Designing a nanobody against a DUF1841 family protein

The site on this DUF1841 family protein from Pelagicoccus enzymogenes mixes greasy helical surface with polar and acidic side chains and exposed loop backbone. A binder has to cover the nonpolar parts without stranding polar groups that give up their water. All structures and outcomes here are computed; none is measured.

Target sequence: MEENPRAKAAILEAVREQISSPESPYVGEHYKRLLDSGHDEQEVLELLGSVLAAEMWEISVQGRAFNEAQYIDRLAQLPDTSWMDEA

Starting nanobody: EVQLQASGGGLVQAGGSLRLSCAASRSISTFLLMGWYRQAPGKQRELVASILKFGITNYPDSVKGRFAISRDNAENTVYLQMNSLKPEDTAVYYCNTIDPSLKEFWGQGTQVTVSS

Computed backbone of the complex, before any changes:
Amino acid sequence: MEENPRAKAAILEAVREQISSPESPYVGEHYKRLLDSGHDEQEVLELLGSVLAAEMWEISVQGRAFNEAQYIDRLAQLPDTSWMDEA
Amino acid sequence: EVQLQASGGGLVQAGGSLRLSCAASRSISTFLLMGWYRQAPGKQRELVASILKFGITNYPDSVKGRFAISRDNAENTVYLQMNSLKPEDTAVYYCNTIDPSLKEFWGQGTQVTVSS
């Protein structure tokens, strides 16, 4: 997907909100896991952002509900993003 | 917490137009995604229009070219313009939003009835 700088910035801003939100504790957990495994913060935010962007795009095209289980599963696979090729 | 109020439904003859409104209780500029869905009796709810934060819109083929989603940030309102209405468009229409924390908010439905 071609990146729009304003869309990317909005996605990354939403990721930062998810990291600190008690409603999405799993996002903060994977943020810490990826930092602890040696990725720098910018790379971690972009990895988390790729999962969010895919979810938003799929919902916007398919009309499906937010799929929390799949979202968590995709986060757990990071830094592997091969699931993006299966759409 | 966000409250959404959908309005503008009614009875219209085939070929006619309606504009639905979805007023939000706070700024819509913060939402990642807003959408309009419909559900006819005995059918599953389906997406009819979506708009991403920076204006990208999507429509299923069944309404593409006839329906248009738009937003007015100053009025905190999302619209669905429905043109060339068909009896098959008869349904209850719902709006929803998704905020940055991935919380979904849904409005009450508004009935659209298209007579032949």
């Amino acid at each position: 997907m071609e990146e729009n700088p304003r869309a990317k910035a909005a996605i990354l801003e939403a990721v930062r909100e998810q990291i600190s939100s008690p409603e999405s504790p799993y996002v903060g957990e994977h943020y810490k896991r990826l930092l602890d495994s040696g990725h720098d913060e910018q790379e971690v935010l972009e990895l988390l952002g790729s999962v969010l962007a895919a979810e938003m795009w799929e919902i916007s095209v398919q009309g499906r509900a937010f799929n929390e289980a799949q979202y968590i599963d995709r986060l757990a696979q990071l830094p592997d993003t091969s699931w993006m090729d299966e759409a | 917490e966000v409250q959404l109020q959908a309005s503008g439904g009614g009875l219209v003859q085939a070929g006619g137009s309606l504009r639905l409104s979805c007023a939000a209780s706070r700024s819509i500029s913060t939402f990642l995604l807003m959408g309009w869905y419909r559900q006819a009796p005995g059918k599953q709810r389906e997406l009819v229009a979506s708009i991403l934060k920076f204006g990208i819109t999507n429509y299923p083929d069944s309404v593409k070219g006839r329906f248009a989603i738009s937003r007015d940030n100053a009025e905190n309102t999302v619209y669905l313009q429905m043109n060339s209405l068909k009896p098959e468009d008869t349904a209850v229409y719902y709006c929803n939003t998704i905020d940055p924390s991935l919380k979904e908010f849904w409005g009450q439905g508004t009935q659209v009835t298209v007579s032949s």

Numbering is sequential along each chain, not an antibody scheme. Each round mutates the nanobody and compares it with the reference, the best design so far, which is initially the starting sequence.

Round 1 changes Ile98 to Phe and Leu102 to Asn, both in CDR3, and is predicted to weaken binding greatly. In the reference, Ile98 rests on the target's Met56 and Ile59, and Leu102 sits among the target's Leu52, Met56, Phe66 and Tyr71. The variant has no reliable bound structure. A bulky ring or a polar amide could each disrupt this nonpolar region, and their effects cannot be separated.

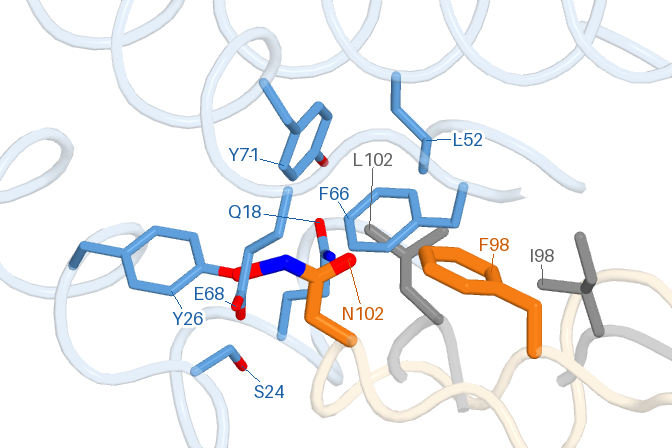
Ile98 to Phe and Leu102 to Asn near the target's Leu52, Phe66 and Tyr71, with old side chains gray, new ones orange and target residues blue. Throughout, dashed lines are the polar contacts of just the one model drawn; some don't hold up in repeat predictions, and the text doesn't count them.

Round 2 takes Ser101 to Tyr in CDR3, and predicted affinity is higher. Serine only grazes the target's Glu17, Gln18 and Ser21, whereas tyrosine lies against them. The larger side chain probably covers surface that serine leaves open. Tyr101 enters the reference.

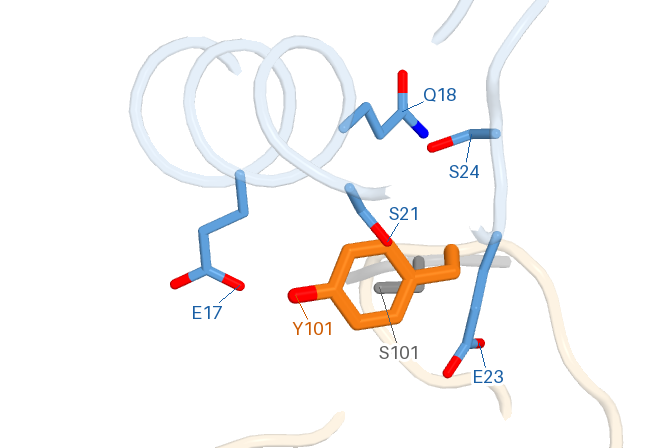
Ser101 to Tyr beside the target's Glu17, Gln18 and Ser21.

Round 3 pairs Lys53 to Arg in CDR2 with Tyr101 to Arg, and is predicted to be very harmful. Lys53 only skims the target's Ala10 and Glu13, while Tyr101 covers the patch around the target's Glu17. Nearby glutamates might seem to invite arginine, yet the variant cannot be placed with confidence, and neither mutation can be singled out.

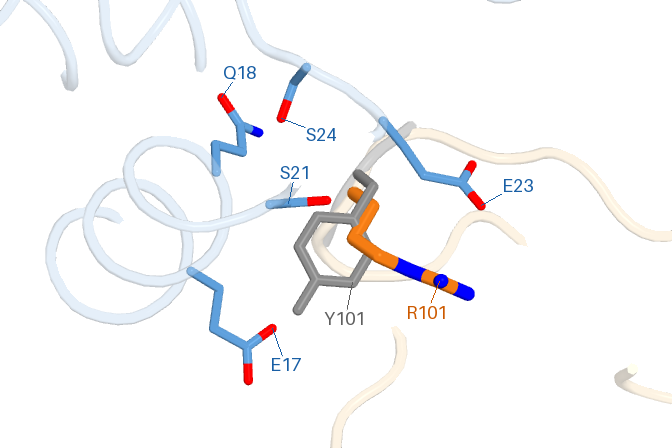
Tyr101 to Arg near the target's Glu17, Gln18 and Glu23.

In round 4, Asn58 to Tyr in CDR2 lowers predicted affinity sharply. Asn58 donates or accepts a hydrogen bond with the target's Ser60 and fits against Ser60 and Val61. No dependable complex emerges with tyrosine, which may be too long to reproduce that close polar contact.

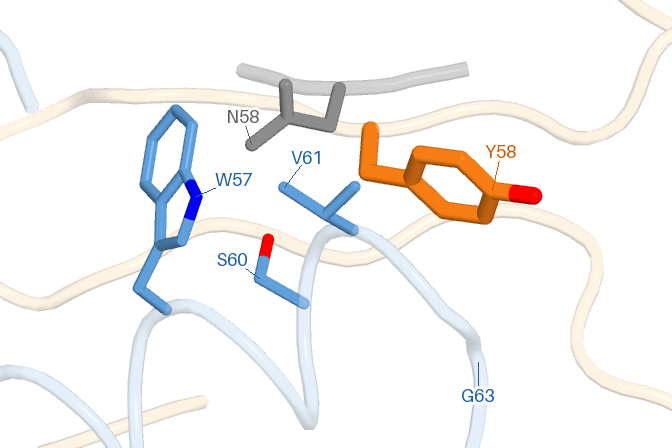
Asn58 to Tyr near the target's Trp57, Ser60 and Val61.

Round 5, Phe54 to Tyr in CDR2, is predicted to be harmless but brings no gain. Either ring leans on the target's Ala7, and tyrosine adds a backbone hydrogen bond with the target's Arg6. A bond at the rim may do little more than replace one to water. The reference keeps Phe54.

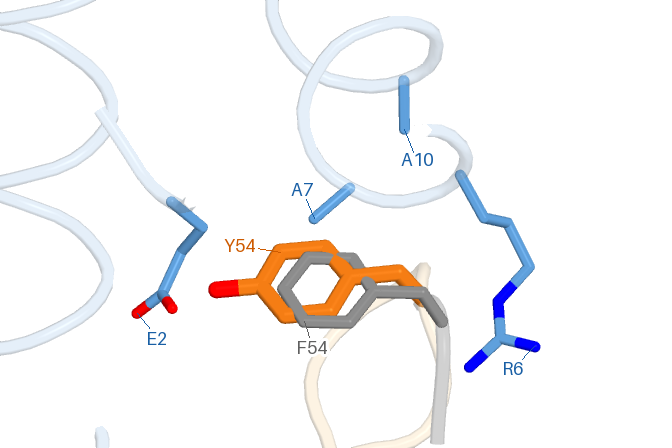
Phe54 to Tyr near the target's Arg6, Ala7 and Ala10.

Round 6 changes Leu33 to Ile in CDR1 and is predicted to strengthen binding. Leucine touches the target's Ile59 and Ser60; isoleucine touches Met56 and Ile59, a more uniformly nonpolar pair. The binder's Phe54 now reaches the target's Met56, and its Glu104 meets the target's Ala65. Meanwhile the binder's Ile98 and Leu102 leave Met56, and its Leu52 leaves the target's Trp57. The benefit may come from this wider resettling. Ile33 joins Tyr101 in the reference.

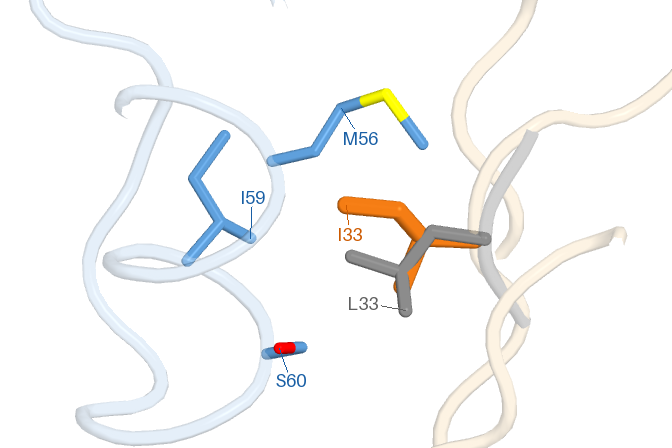
Leu33 to Ile against the target's Met56, Ile59 and Ser60.

Round 7 tries Asn58 to Tyr on this new reference, and predicted affinity is much lower. This time the model shows tyrosine keeping contact with the target's Val61 but losing both the hydrogen bond and the packing with Ser60. That supports the idea that engaging Ser60 is asparagine's main contribution.

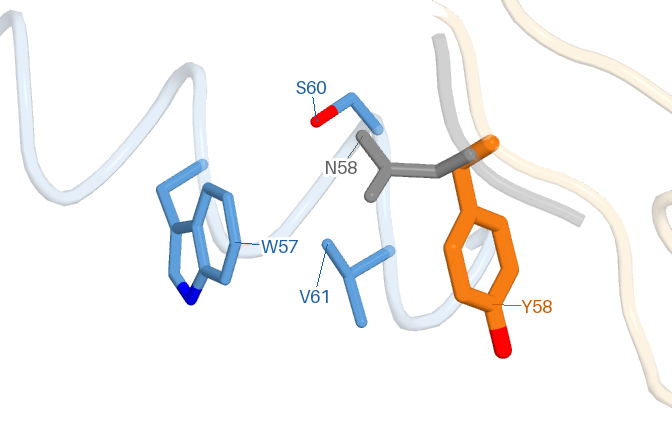
Asn58 to Tyr beside the target's Ser60 and Val61.

Round 8 combines Asn58 to Tyr with Tyr101 to Val and is predicted to weaken binding. Tyr58 again misses the target's Ser60. Tyr101 spans the target's Glu17, Gln18, Ser21 and Glu23, of which valine keeps only Gln18, while the binder's Pro100 gains the target's Ala14 and Phe54 gains Arg6. The setback is smaller than with Tyr58 alone, hinting that valine offsets some of the damage despite covering less surface. Neither mutation is kept.

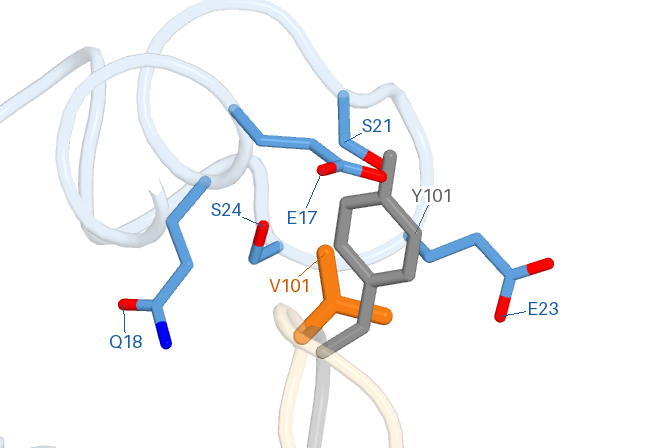
Tyr101 to Val near the target's Glu17, Gln18, Ser21 and Glu23.

Round 9, Ile98 to Met, leaves predicted affinity about the same. Both side chains meet the target's Ile59, so a flexible nonpolar chain seems an adequate substitute. The binder's Lys53 settles onto the target's Ala10, and Glu104 loses its hydrogen bond to the target's Phe66 backbone, with no net effect. Ile98 stays.

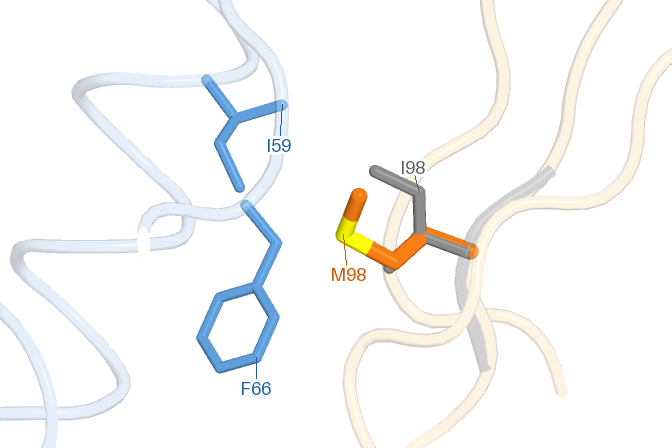
Ile98 to Met near the target's Ile59 and Phe66.

In round 10, Phe54 to Thr is predicted to be very harmful. Phenylalanine bridges the target's Ala7, Ile11 and Met56, and the shorter threonine misses Met56. The binder's Leu32 also leaves the target's Ala14 and Glu104 loses its bond to the Phe66 backbone, although Lys53 gains Ala10. The ring probably helps seat the nanobody across two target helices.

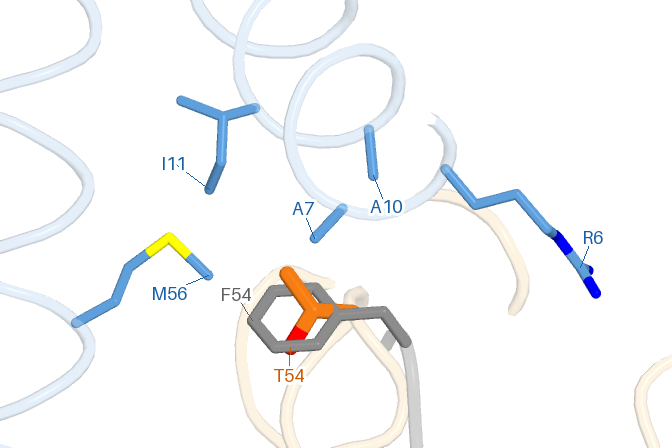
Phe54 to Thr among the target's Ala7, Ile11 and Met56.

Round 11 changes Thr30 to Ser in CDR1, with no clear change in predicted affinity. Neither residue makes lasting contact with the target, so removing a methyl group here plausibly costs nothing. Thr30 remains.

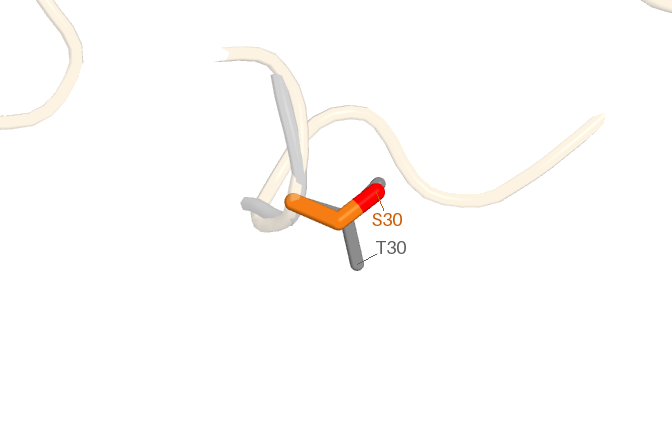
Thr30 to Ser, with no target residue close enough to draw.

Round 12 takes Phe54 to Asp, and predicted affinity is lower. Aspartate retains the target's Ala7 but loses Ile11 and Met56, while the binder's Lys53 again gains Ala10. A short, charged side chain seems a poor replacement for a ring on this nonpolar surface. The residue's own contacts do not explain why it fares less badly than threonine.

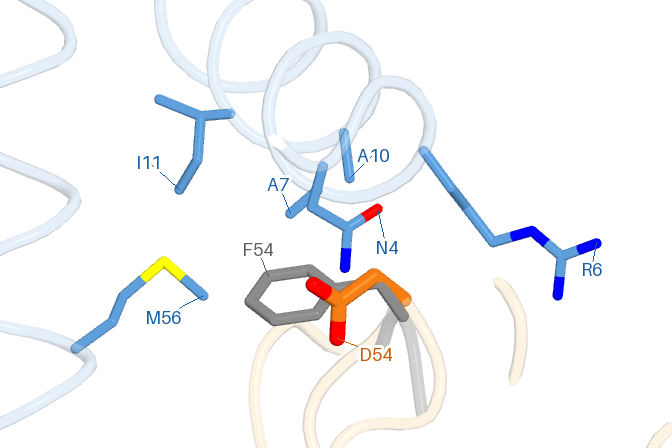
Phe54 to Asp near the target's Ala7, Ile11 and Met56.

Round 13, Leu102 to Gly, is predicted to weaken binding severely. Leucine fills the space among the target's Leu52, Phe66 and Tyr71, whereas glycine only brushes Phe66. The binder's Leu32 loses the target's Ala14, and Lys53 gains Ala10. Removing the side chain probably empties a hydrophobic pocket and may also loosen CDR3.

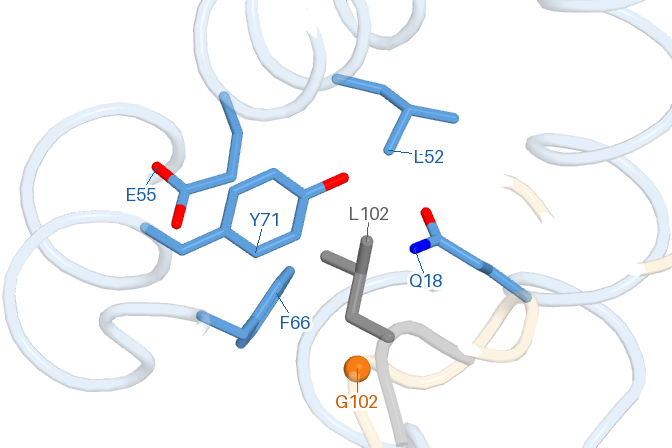
Leu102 to Gly among the target's Leu52, Phe66 and Tyr71.

Round 14 makes Leu32 to Ile in CDR1 and Ile56 to Glu in CDR2, and predicted affinity falls steeply. Leu32 reaches the target's Ala14, Leu52 and Met56, but isoleucine keeps only Met56. The binder's Ile56 skims the target's Trp57, and glutamate finds no steady partner. The binder's Leu52 and Phe54 both lose the target's Met56, and Phe54 also loses Ile11, although Pro100 gains Ala14. The nonpolar core appears to loosen, and either mutation could be responsible.

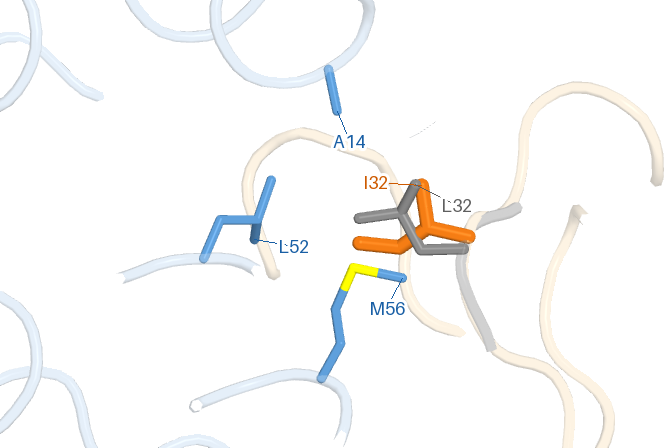
Leu32 to Ile beside the target's Ala14, Leu52 and Met56.

In round 15, the binder's Leu52 to Asn, in CDR2, is predicted to be highly harmful. Leucine lies against the target's Met56 and Ser60, and the variant yields no trustworthy bound arrangement. Asparagine is similar in size, but its amide is probably a poor partner for methionine.

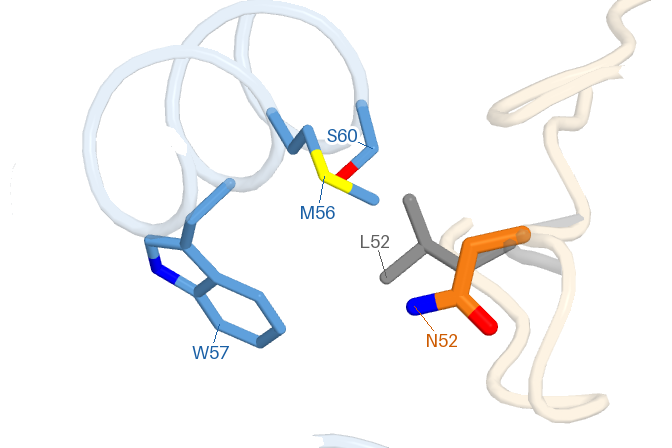
The binder's Leu52 to Asn, laid onto the earlier design's pose, near the target's Met56, Trp57 and Ser60.

Round 16 changes the binder's Leu52 to Ile, and predicted affinity is far lower. Isoleucine keeps the target's Ser60 but loses Met56. It is as greasy as leucine but branches closer to the backbone, so this position appears to need leucine's shape as well as its nonpolar character.

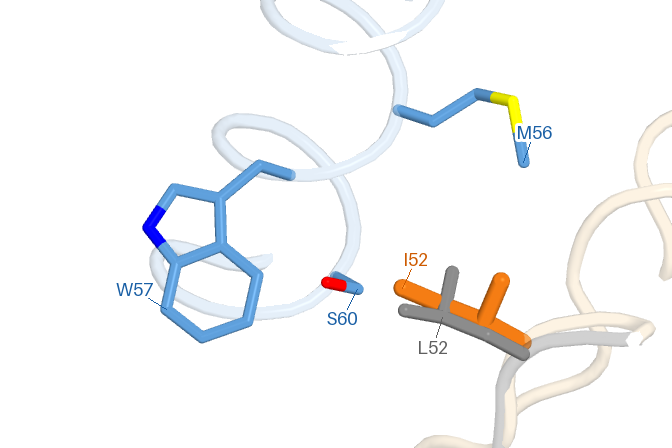
The binder's Leu52 to Ile near the target's Met56, Trp57 and Ser60.

Round 17 combines Lys53 to Val with Tyr101 to Val and is predicted to strengthen binding. Lys53 grazes the target's Ala10 and Glu13; valine makes similarly faint contact with Ala10 and Met56. Val101 holds the target's Glu17, Gln18 and Glu23 and gives up Ser21. The binder's Leu52 regains the target's Trp57, and Pro100 gains Ala14. Compact side chains may let the neighbouring residues sit closer, though the credit belongs to the pair. Both valines enter the reference.

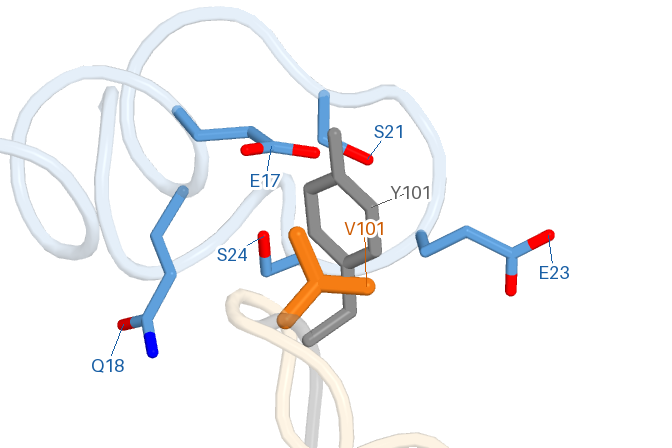
Tyr101 to Val beside the target's Glu17, Gln18 and Glu23.

Round 18, Asn58 to Val, is predicted to be harmful. Asparagine here touches the target's Trp57, Ser60 and Val61. Valine keeps the latter two, but its side chain cannot hydrogen-bond to Ser60. The binder's Ser50 also loses its bond to the Ser60 backbone, and the binder's Leu52 leaves Trp57 and Ser60. As with tyrosine, the likely cost is a disrupted polar anchor. Asn58 stays.

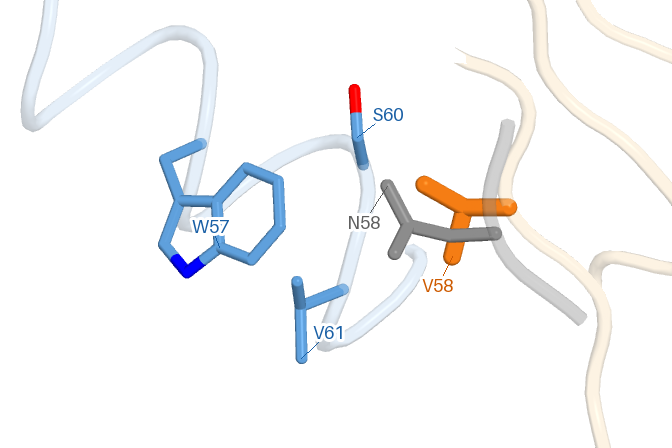
Asn58 to Val near the target's Trp57, Ser60 and Val61.

The best design overall comes from round 17. It differs from the start by Leu33 to Ile, Lys53 to Val and Ser101 to Val. Its predicted affinity is far higher than the starting design's, and its interface is modelled with confidence.

Final nanobody: EVQLQASGGGLVQAGGSLRLSCAASRSISTFLIMGWYRQAPGKQRELVASILVFGITNYPDSVKGRFAISRDNAENTVYLQMNSLKPEDTAVYYCNTIDPVLKEFWGQGTQVTVSS

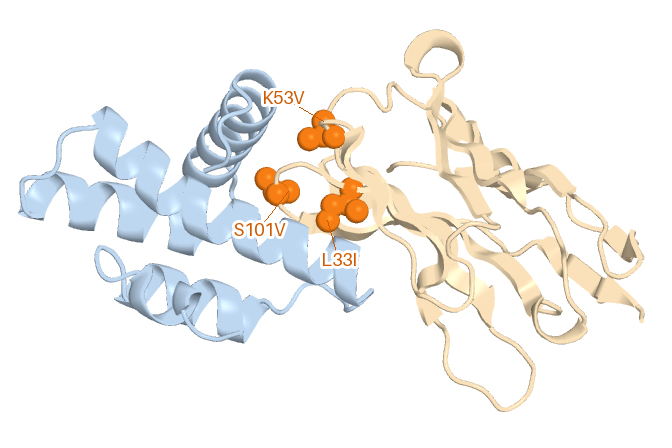
The final complex, with the target pale blue, the nanobody pale orange and side chains that differ from the start as orange spheres.

The predictions favor a closely fitted nonpolar core around the target's Met56 and Ile59. On the binder, that means leucine at 52, isoleucine at 33, an aromatic ring at 54 toward the target's Ala7 and Ile11, and isoleucine or methionine at 98. Leu102 fills the pocket by the target's Phe66 and Tyr71. Leu32 also lies in the core, though it is only mutated as part of a pair.

The favored polar anchor is the binder's Asn58, which bonds to the target's Ser60 alongside the binder's Ser50. At the edge, tyrosine is predicted to beat serine at 101, and valines at both 53 and 101 do better still.

The predictions argue against small polar residues at 54, glycine at 102, asparagine or isoleucine at 52, tyrosine or valine at 58, and arginines at 53 and 101 together. Even a conservative swap needs a check of shape, since leucine to isoleucine is predicted to be helpful at binder position 33 and very harmful at 52.